Biochemist: An exposed leucine, flanked by acidic residues, marks this site on an archaeal exosome protein. We start from a 90-residue minibinder.

Target: MDSKPKGEHMPFANLTWRVTASGLEDELLIADALSWLCGEPESIELERTKSYHGSKVHMITSKITRRGAIRKAISNFGPNLLKTLLMQLDSRLHDDNALYFRLDLDSLIRGKLILSEPGGKATVKARLKFKAFPGQDTQQVVKDSLQSLLERAQTPALPDYEEE

Starting binder: MSEGDERERFIEAAKRRADSWIVVMKKVLKARGVPDPEIKEVIDELKPEFSKAIEEAEKAPFSSDNERGLFFALRETARRVYREFLRRLR

Computed backbone of the complex, before any changes:
């Protein structure tokens, strides 16, 4: 019976974001960017500490667990990021049933969702955890779920922070 | 859908953005160890400035440039208030 067409069958368990911000990076702007990414500003946690060199460092994190909130956050990634994650799903979906990726931090602060390449640049680390359903091919369920969200994706509603 | 409906939805989104900034500012100041009374002072300064910016946008001619400018103005207001407060802590 197809009486339950909405989000009830989404396989998402939680979505976690993590950034380590140095004193050269604006922790206020990073926290704001995470508030947009997660859709729940109250989920943001900041911890202030010292780096190896003695500089002040902020660990800025968010974890959301409500399936509707996770679905909404993923829908705001936009079609380009979702397409790329789908194309790279085999390499990013790991044995712990989590999809891992990183966004370029400088781009994010400017309102752009750009996957980070391996390297020394500051990144926003994402972990999208999926539920395990007995008797189901987890990779196929994840693929179908992301494809469904891609078909509904709109351009992200990030404020345009690019200066001219 | 009418232009008036689009404007109203934009203004509501700006209000939600301003509310999000209030939550973010509190968390950032708390992480820096700022006592609650001083956090309240910062928030009491920030809220009226957000309200003023939104009220002016409600009165301005509707355009896509004005919508984008409002979101940028909210961000720059929050940054200025935060930087000014940090200077006073020295």
């Amino acid at each position: 019976m197809d009486s339950k067409p909405k989000g009830e069958h989404m396989p998402f368990a939680n979505l976690t974001w993590r950034v380590t911000a140095s004193g050269l990076e604006d922790e206020l702007l990073i926290a704001d960017a995470l508030s947009w990414l997660c859709g729940e500003p109250e989920s943001i946690e900041l911890e202030r500490t010292k780096s190896y060199h003695g500089s002040k460092v902020h660990m800025i994190t968010s974890k959301i667990t409500r399936r509707g909130a996770i679905r909404k956050a993923i829908s705001n990634f936009g079609p380009n990021l979702l397409k790329t994650l789908l194309m790279q799903l085999d390499s990013r979906l790991h044995d712990d049933n989590a999809l891992y990726f990183r966004l370029d931090l400088d781009s994010l602060i400017r309102g752009k969702l750009i996957l980070s390449e391996p390297g020394g640049k500051a990144t926003v680390k994402a972990r999208l955890k999926f539920k395990a359903f007995p008797g189901q091919d987890t990779q196929q369920v994840v693929k179908d779920s992301l494809q469904s969200l891609l078909e509904r994706a709109q351009t992200p509603a990030l404020p345009d922070y690019e200066e001219e | 859908m009418s232009e008036g409906d689009e404007r109203e939805r934009f203004i509501e989104a700006a209000k939600r953005r301003a509310d999000s900034w209030i939550v973010v500012m509190k968390k950032v100041l708390k992480a820096r160890g700022v006592p609650d009374p001083e956090i309240k002072e910062v928030i009491d300064e920030l809220k009226p400035e957000f309200s003023k910016a939104i009220e002016e946008a409600e009165k301005a001619p509707f355009s896509s440039d004005n919508e984008r400018g409002l979101f940028f103005a909210l961000r720059e207001t929050a940054r200025r208030v935060y930087r000014e407060f940090l200077r006073r802590l020295r």

How do they meet?

Structural biologist: The binder's first and third helices flank that leucine, target L28, and binder arginines pair with target D26, E27 and D32. All structures and binding effects here are computed, and none has been measured. Each trial is compared with the baseline, the best design so far.

Biochemist: In the model, does R32N in the binder's first helix tighten or loosen the complex?

Structural biologist: Neither, so the baseline stays. The arginine forms a salt bridge with target E27 but lies near the like charge of target R48. Asparagine hydrogen bonds to both, so losing an attraction and a repulsion may roughly cancel.

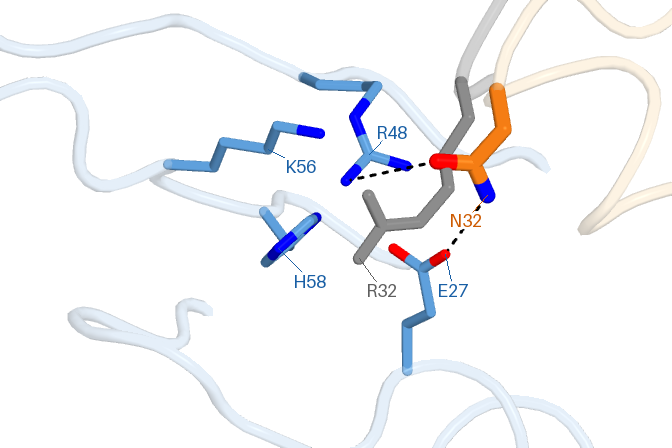
R32N beside target E27 and R48, with the old side chain gray, the new one orange and target residues blue. Throughout, dashed lines are the polar contacts of just the one model drawn; a bond that most other predictions lack is treated as absent in the text.

Biochemist: With W21L in the same helix, would the predicted complex be more or less stable?

Structural biologist: More stable, and W21L enters the baseline. Tryptophan lies against target L28 and D32, while leucine keeps only D32. The contacts don't explain the gain, though a smaller side chain might let the helices settle more comfortably.

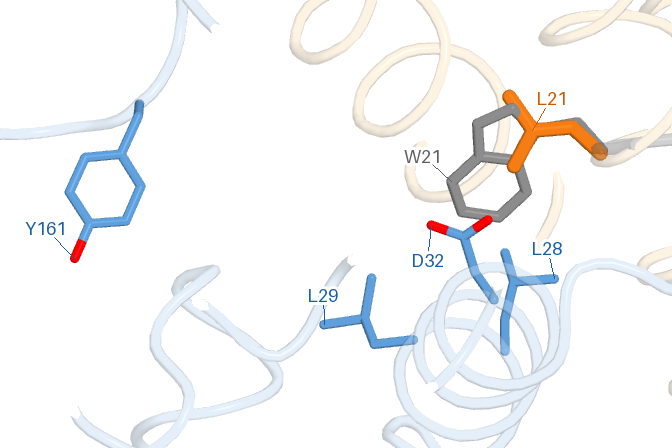
W21L with target L28, L29 and D32.

Biochemist: Does Y82H, in the third helix, reduce predicted binding?

Structural biologist: No, it holds, and the baseline is unchanged. Histidine gives up the hydrogen bond to target E27 but still rests on E27 and L28, suggesting that this bond contributes little.

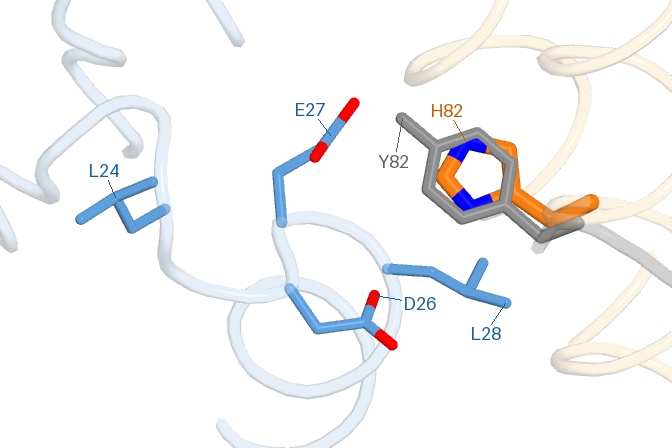
Y82H near target D26, E27 and L28.

Biochemist: What is the predicted binding consequence of L21G/V23G/R79H?

Structural biologist: Decline, and a steep one. The glycines give up most of the packing on target D32, P41 and E42, and histidine leaves target L29, only grazing E25 and L28. Glycine also tends to destabilize helices, but the three effects can't be separated.

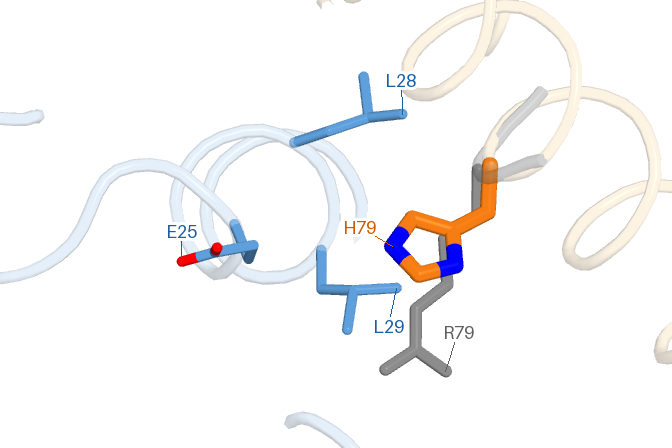
R79H with target E25, L28 and L29.

Biochemist: Does the model suggest S64E favours binding or disfavours it?

Structural biologist: Neither, it seems. Serine and glutamate both lack a lasting target contact at this third-helix position, and we keep the serine.

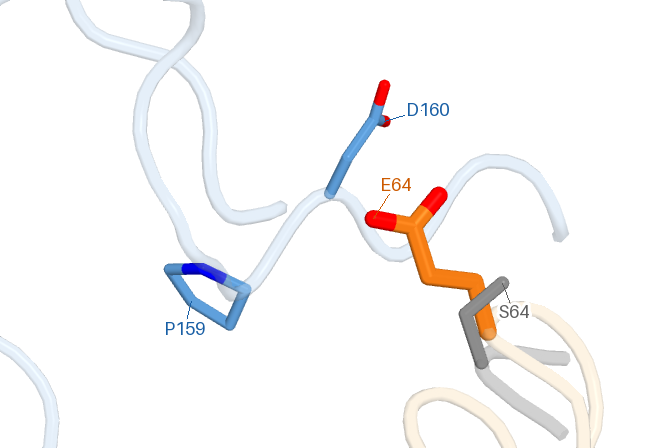
S64E with target P159 and D160.

Biochemist: Does S20Q/A31Y/Y82K tighten or loosen the modelled complex?

Structural biologist: It tightens it, and all three join the baseline. Binder A31 reaches only target L46, whereas tyrosine spreads across E27, L46, E47 and R48 and hydrogen bonds to H58. Lysine at 82 replaces a hydrogen bond with salt bridges to target D26 and E27, still touching L28. Glutamine at 20 settles on target P41, which serine only brushed.

The binder also shifts: its K27 pairs with target E45, its R68 bonds to the backbone of target R110, and its F71 meets target W36. Broader coverage and better charge matching are plausible causes, but no substitution can take the credit alone.

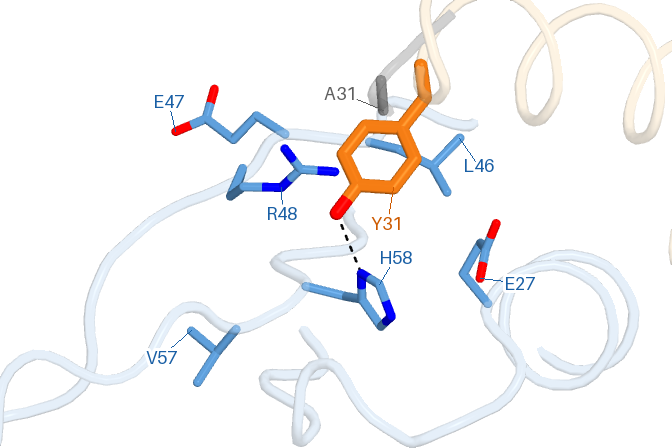
A31Y with target E27, L46, E47, R48 and H58.

Biochemist: Would R16K make the predicted complex more or less stable?

Structural biologist: About equally stable, so it isn't kept. The first-helix position stays positive, and neither side chain holds a contact with the target.

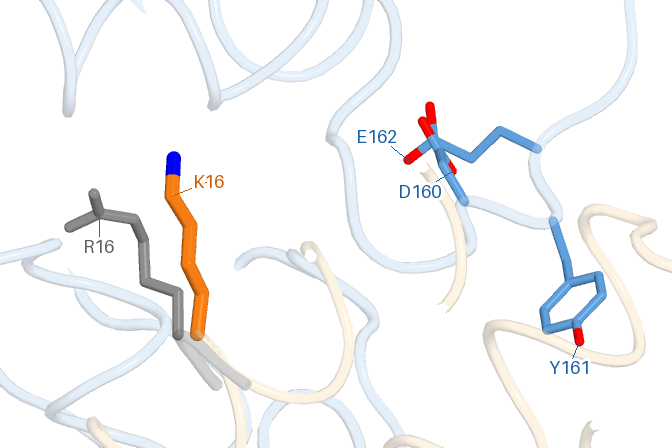
R16K with target D160, Y161 and E162.

Biochemist: Is A13Q expected to reduce binding?

Structural biologist: No, predicted binding holds and the baseline stands. Even the longer glutamine finds no consistent partner from this part of the first helix.

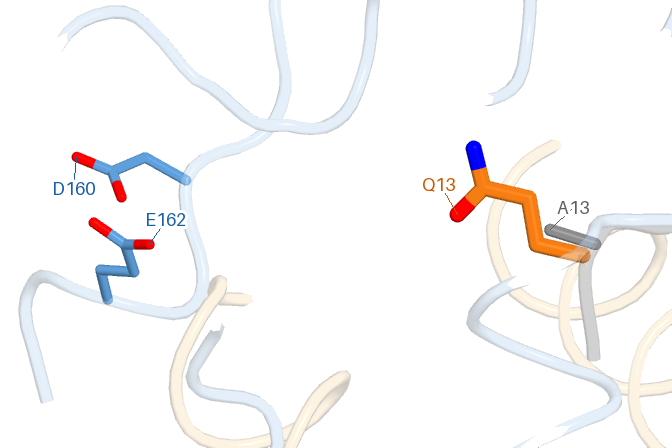
A13Q with target D160 and E162.

Biochemist: How would you sum up the computed effect of R79I?

Structural biologist: Essentially none, so arginine stays. Isoleucine preserves the packing on target L28 and L29 but cannot form the salt bridge to D26. Binder R83 takes over that pairing, which may compensate.

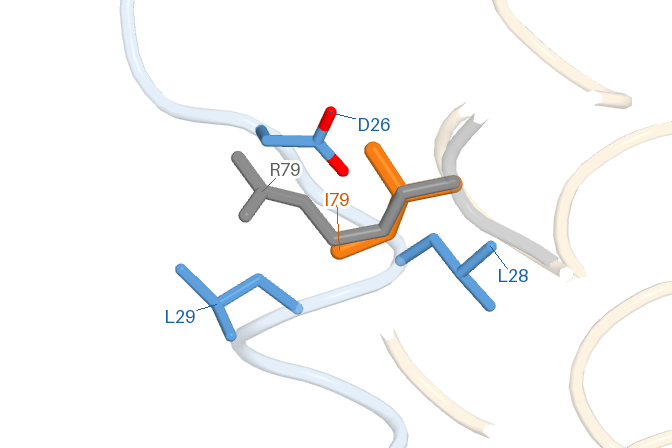
R79I with target D26, L28 and L29.

Biochemist: Does V23I/Y31F/K82Y favour or disfavour predicted binding?

Structural biologist: It disfavours it. Isoleucine keeps valine's contacts with target P41 and E42. Phenylalanine covers the same patch as tyrosine and makes a backbone hydrogen bond to target R48, but loses the bond to H58. Tyrosine at 82 drops the salt bridges to target D26 and E27, and binder R75 loses its bridge to D32. These polar losses probably outweigh binder R83's new pairing with D26.

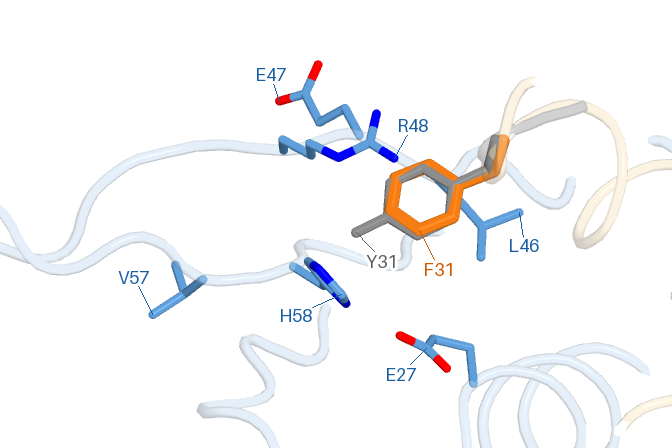
Y31F with target E27, L46, R48 and H58.

Biochemist: Is the modelled complex tighter or looser with R17Q/R32K/F72Y?

Structural biologist: Looser. Glutamine at 17 trades a salt bridge with target D32 for hydrogen bonds to D32, W36 and Y161. Lysine at 32 still pairs with target E27, but tyrosine at 72 leaves target R110, and binder R68 loses its hold there too. The new bonds apparently don't repay those losses.

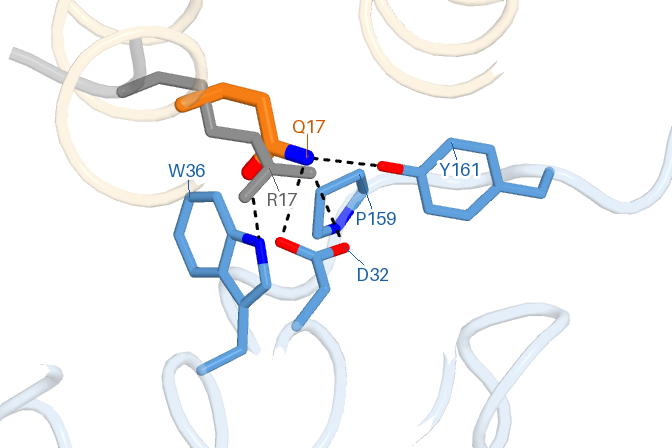
R17Q with target D32, W36 and Y161.

Biochemist: With A78S in the third helix, is the predicted complex more or less stable?

Structural biologist: Less stable. Alanine just grazes target L28, and serine has no regular contact. Yet the binder shifts, separating its V28 from target L46, its K27 from E45 and its R68 from R110. Serine is more polar and less suited to a helix, which might disturb the seating, but the local contact alone explains little.

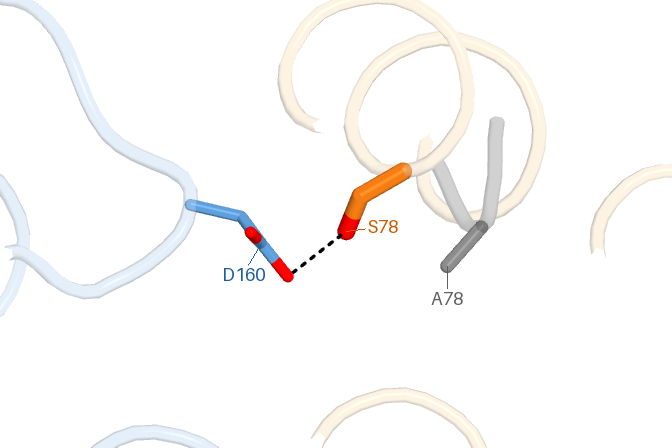
A78S with target D160, the old binder overlaid on the new pose.

Biochemist: Does Q20W/V28E/R32N reduce binding in the model?

Structural biologist: Yes, sharply. Binder V28 nestles against target E27, L28 and L46. Glutamate loses both leucines and brings a negative charge beside E27, just as asparagine at 32 gives up its pairing with that residue. Tryptophan at 20 adds contacts with target S35 and G39. R32N was neutral on an earlier baseline, so I suspect the glutamate, though this trial doesn't isolate it.

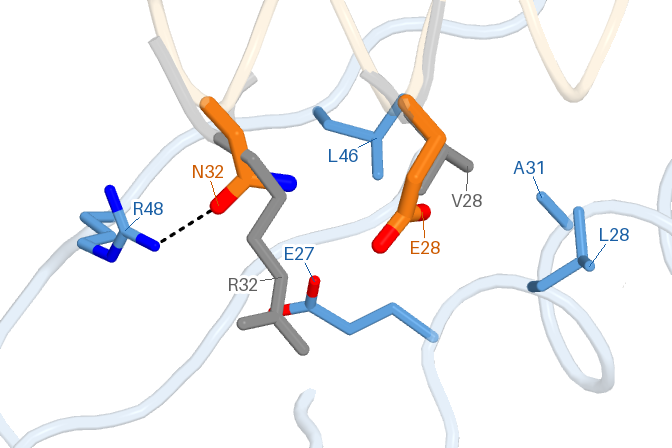
V28E and R32N with target E27, L28, L46 and R48.

Biochemist: Give me a verdict on the predicted effect of A13D/R17K/V28L.

Structural biologist: Decline, by a wide margin. Position 13 still makes no stable contact, while lysine at 17 abandons target D32 for W36. The new leucine at 28 reaches target L24 instead of L46, and the binder moves, taking its M25 off target L28. Extra bulk may fit poorly here, although the lost salt bridge could matter as much.

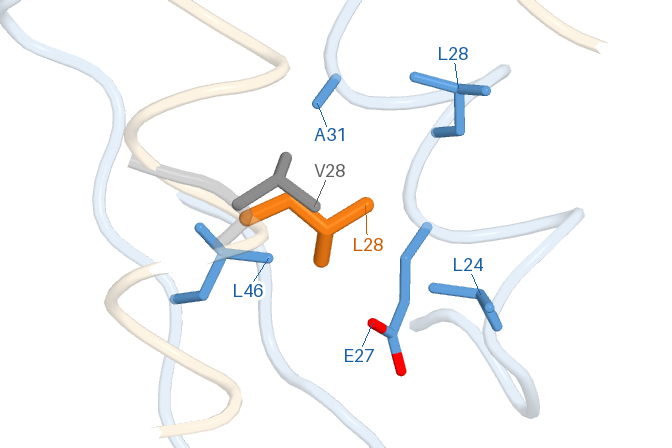
V28L with target L24, E27, L28 and L46.

Biochemist: Do the predictions favour or disfavour R16E/S64E/F72L?

Structural biologist: They disfavour it. Neither glutamate engages the target. Leucine at 72 moves from target R110 to Y161, while binder R68 and F71 release R110 and W36. Both F72 replacements lose R110, suggesting that phenylalanine suits this spot, but each comes with other substitutions. Here the added negative charge may also be unwelcome near an acidic target surface.

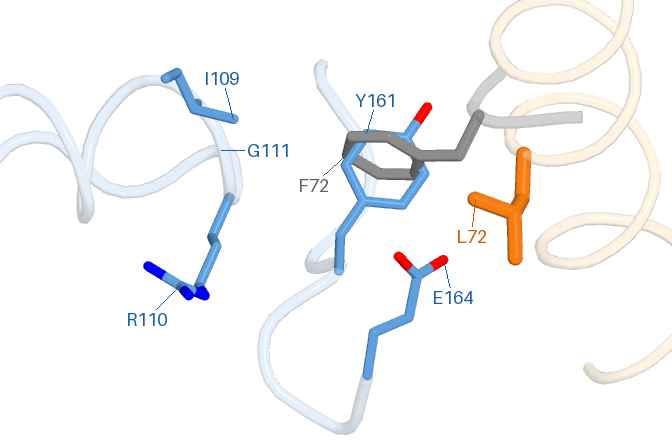
F72L with target I109, R110 and Y161.

Biochemist: Does V23Y/K27V/A78Y tighten or loosen the computed complex?

Structural biologist: It loosens it greatly. Binder K27 hydrogen bonds to the backbone of target E42 and I44 and pairs with E45, none of which valine's side chain can do. Tyrosine at 23 keeps target P41 and E42, while tyrosine at 78 only skims target D160 as the binder shifts. Losing the lysine and adding bulk at 78 could both contribute.

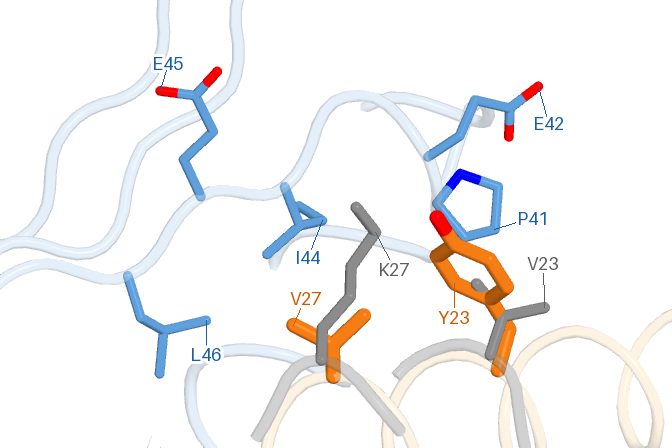
K27V and V23Y with target P41, E42, I44, E45 and L46.

Biochemist: Would E12Q/Y31S/R75D leave the modelled complex more or less stable?

Structural biologist: Much less stable, with the binder displaced. Position 12 stays clear of the target, and serine retains only target L46 from tyrosine's broad patch. Binder R75 lies on target L29, pairs with D32 and bonds to the I109 backbone; aspartate loses all that and faces D32 with a like charge. Either the shrinkage or the charge reversal could be costly.

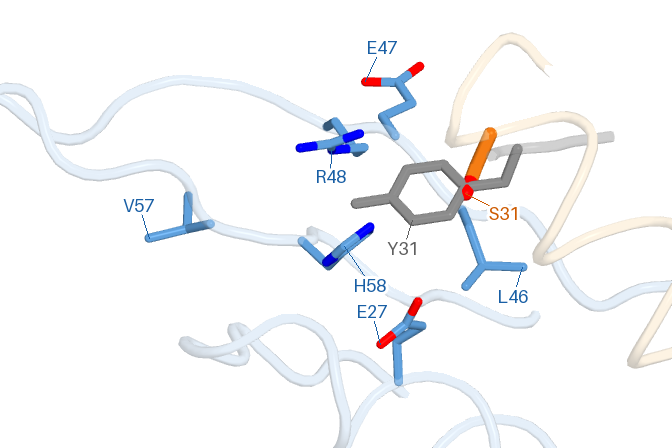
Y31S with target E27, L46, R48 and H58.

Biochemist: Does L21I/R68E/R79K reduce predicted binding?

Structural biologist: Yes. Isoleucine at 21 hardly reaches target D32, glutamate at 68 loses the bond to the R110 backbone, and lysine at 79 makes only glancing contact with target D26, L28 and L29. Even the conservative substitutions slacken their contacts, though their shares in the loss are unknown.

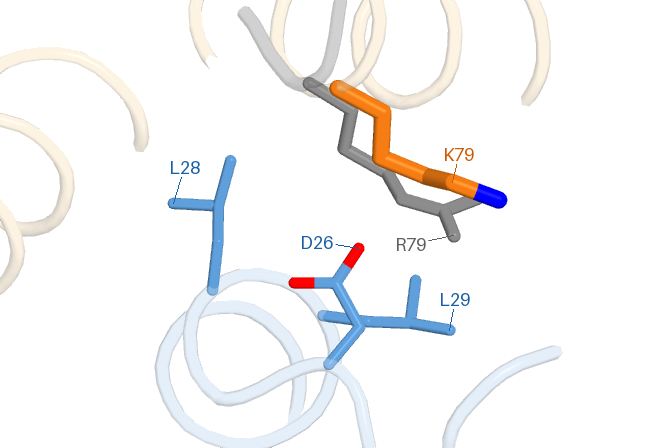
R79K with target D26, L28 and L29.

Biochemist: Which design comes out best overall?

Structural biologist: The one carrying S20Q/W21L/A31Y/Y82K. It is predicted to bind far better than the start, with a confidently modelled interface.

Final binder: MSEGDERERFIEAAKRRADQLIVVMKKVLKYRGVPDPEIKEVIDELKPEFSKAIEEAEKAPFSSDNERGLFFALRETARRVKREFLRRLR

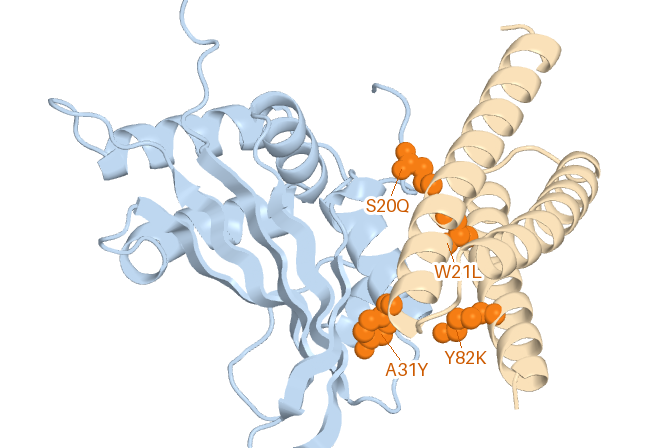
The final complex, with the target pale blue, the binder pale orange and side chains that differ from the start as orange spheres.

Biochemist: So what does this target want from a binder?

Structural biologist: The predictions favour compact hydrophobic packing bordered by positive charges. On the binder, that means M25 and V28 against target L28, V23 on target P41 and E42, leucine over tryptophan at 21, and alanine at 78. They favour tyrosine at 31, covering the target's strands and bonding to H58, and phenylalanines at 71 and 72 beside target W36 and R110.

Around these, binder R17 and R75 meet target D32, binder K82 meets D26 and E27, and binder K27 and R68 bond to the target backbone. Positions 32 and 79 can each lose their charge when other contacts compensate, and 13, 16 and 64 tolerate the single substitutions tried.

The designs predicted to fare worst carry acids at 28 or 75, glycines in the first helix, extra bulk at 28 or 78, or short side chains at 27 or 31. Those warnings come from combined substitutions, so they are firmer for the combinations than for any one residue.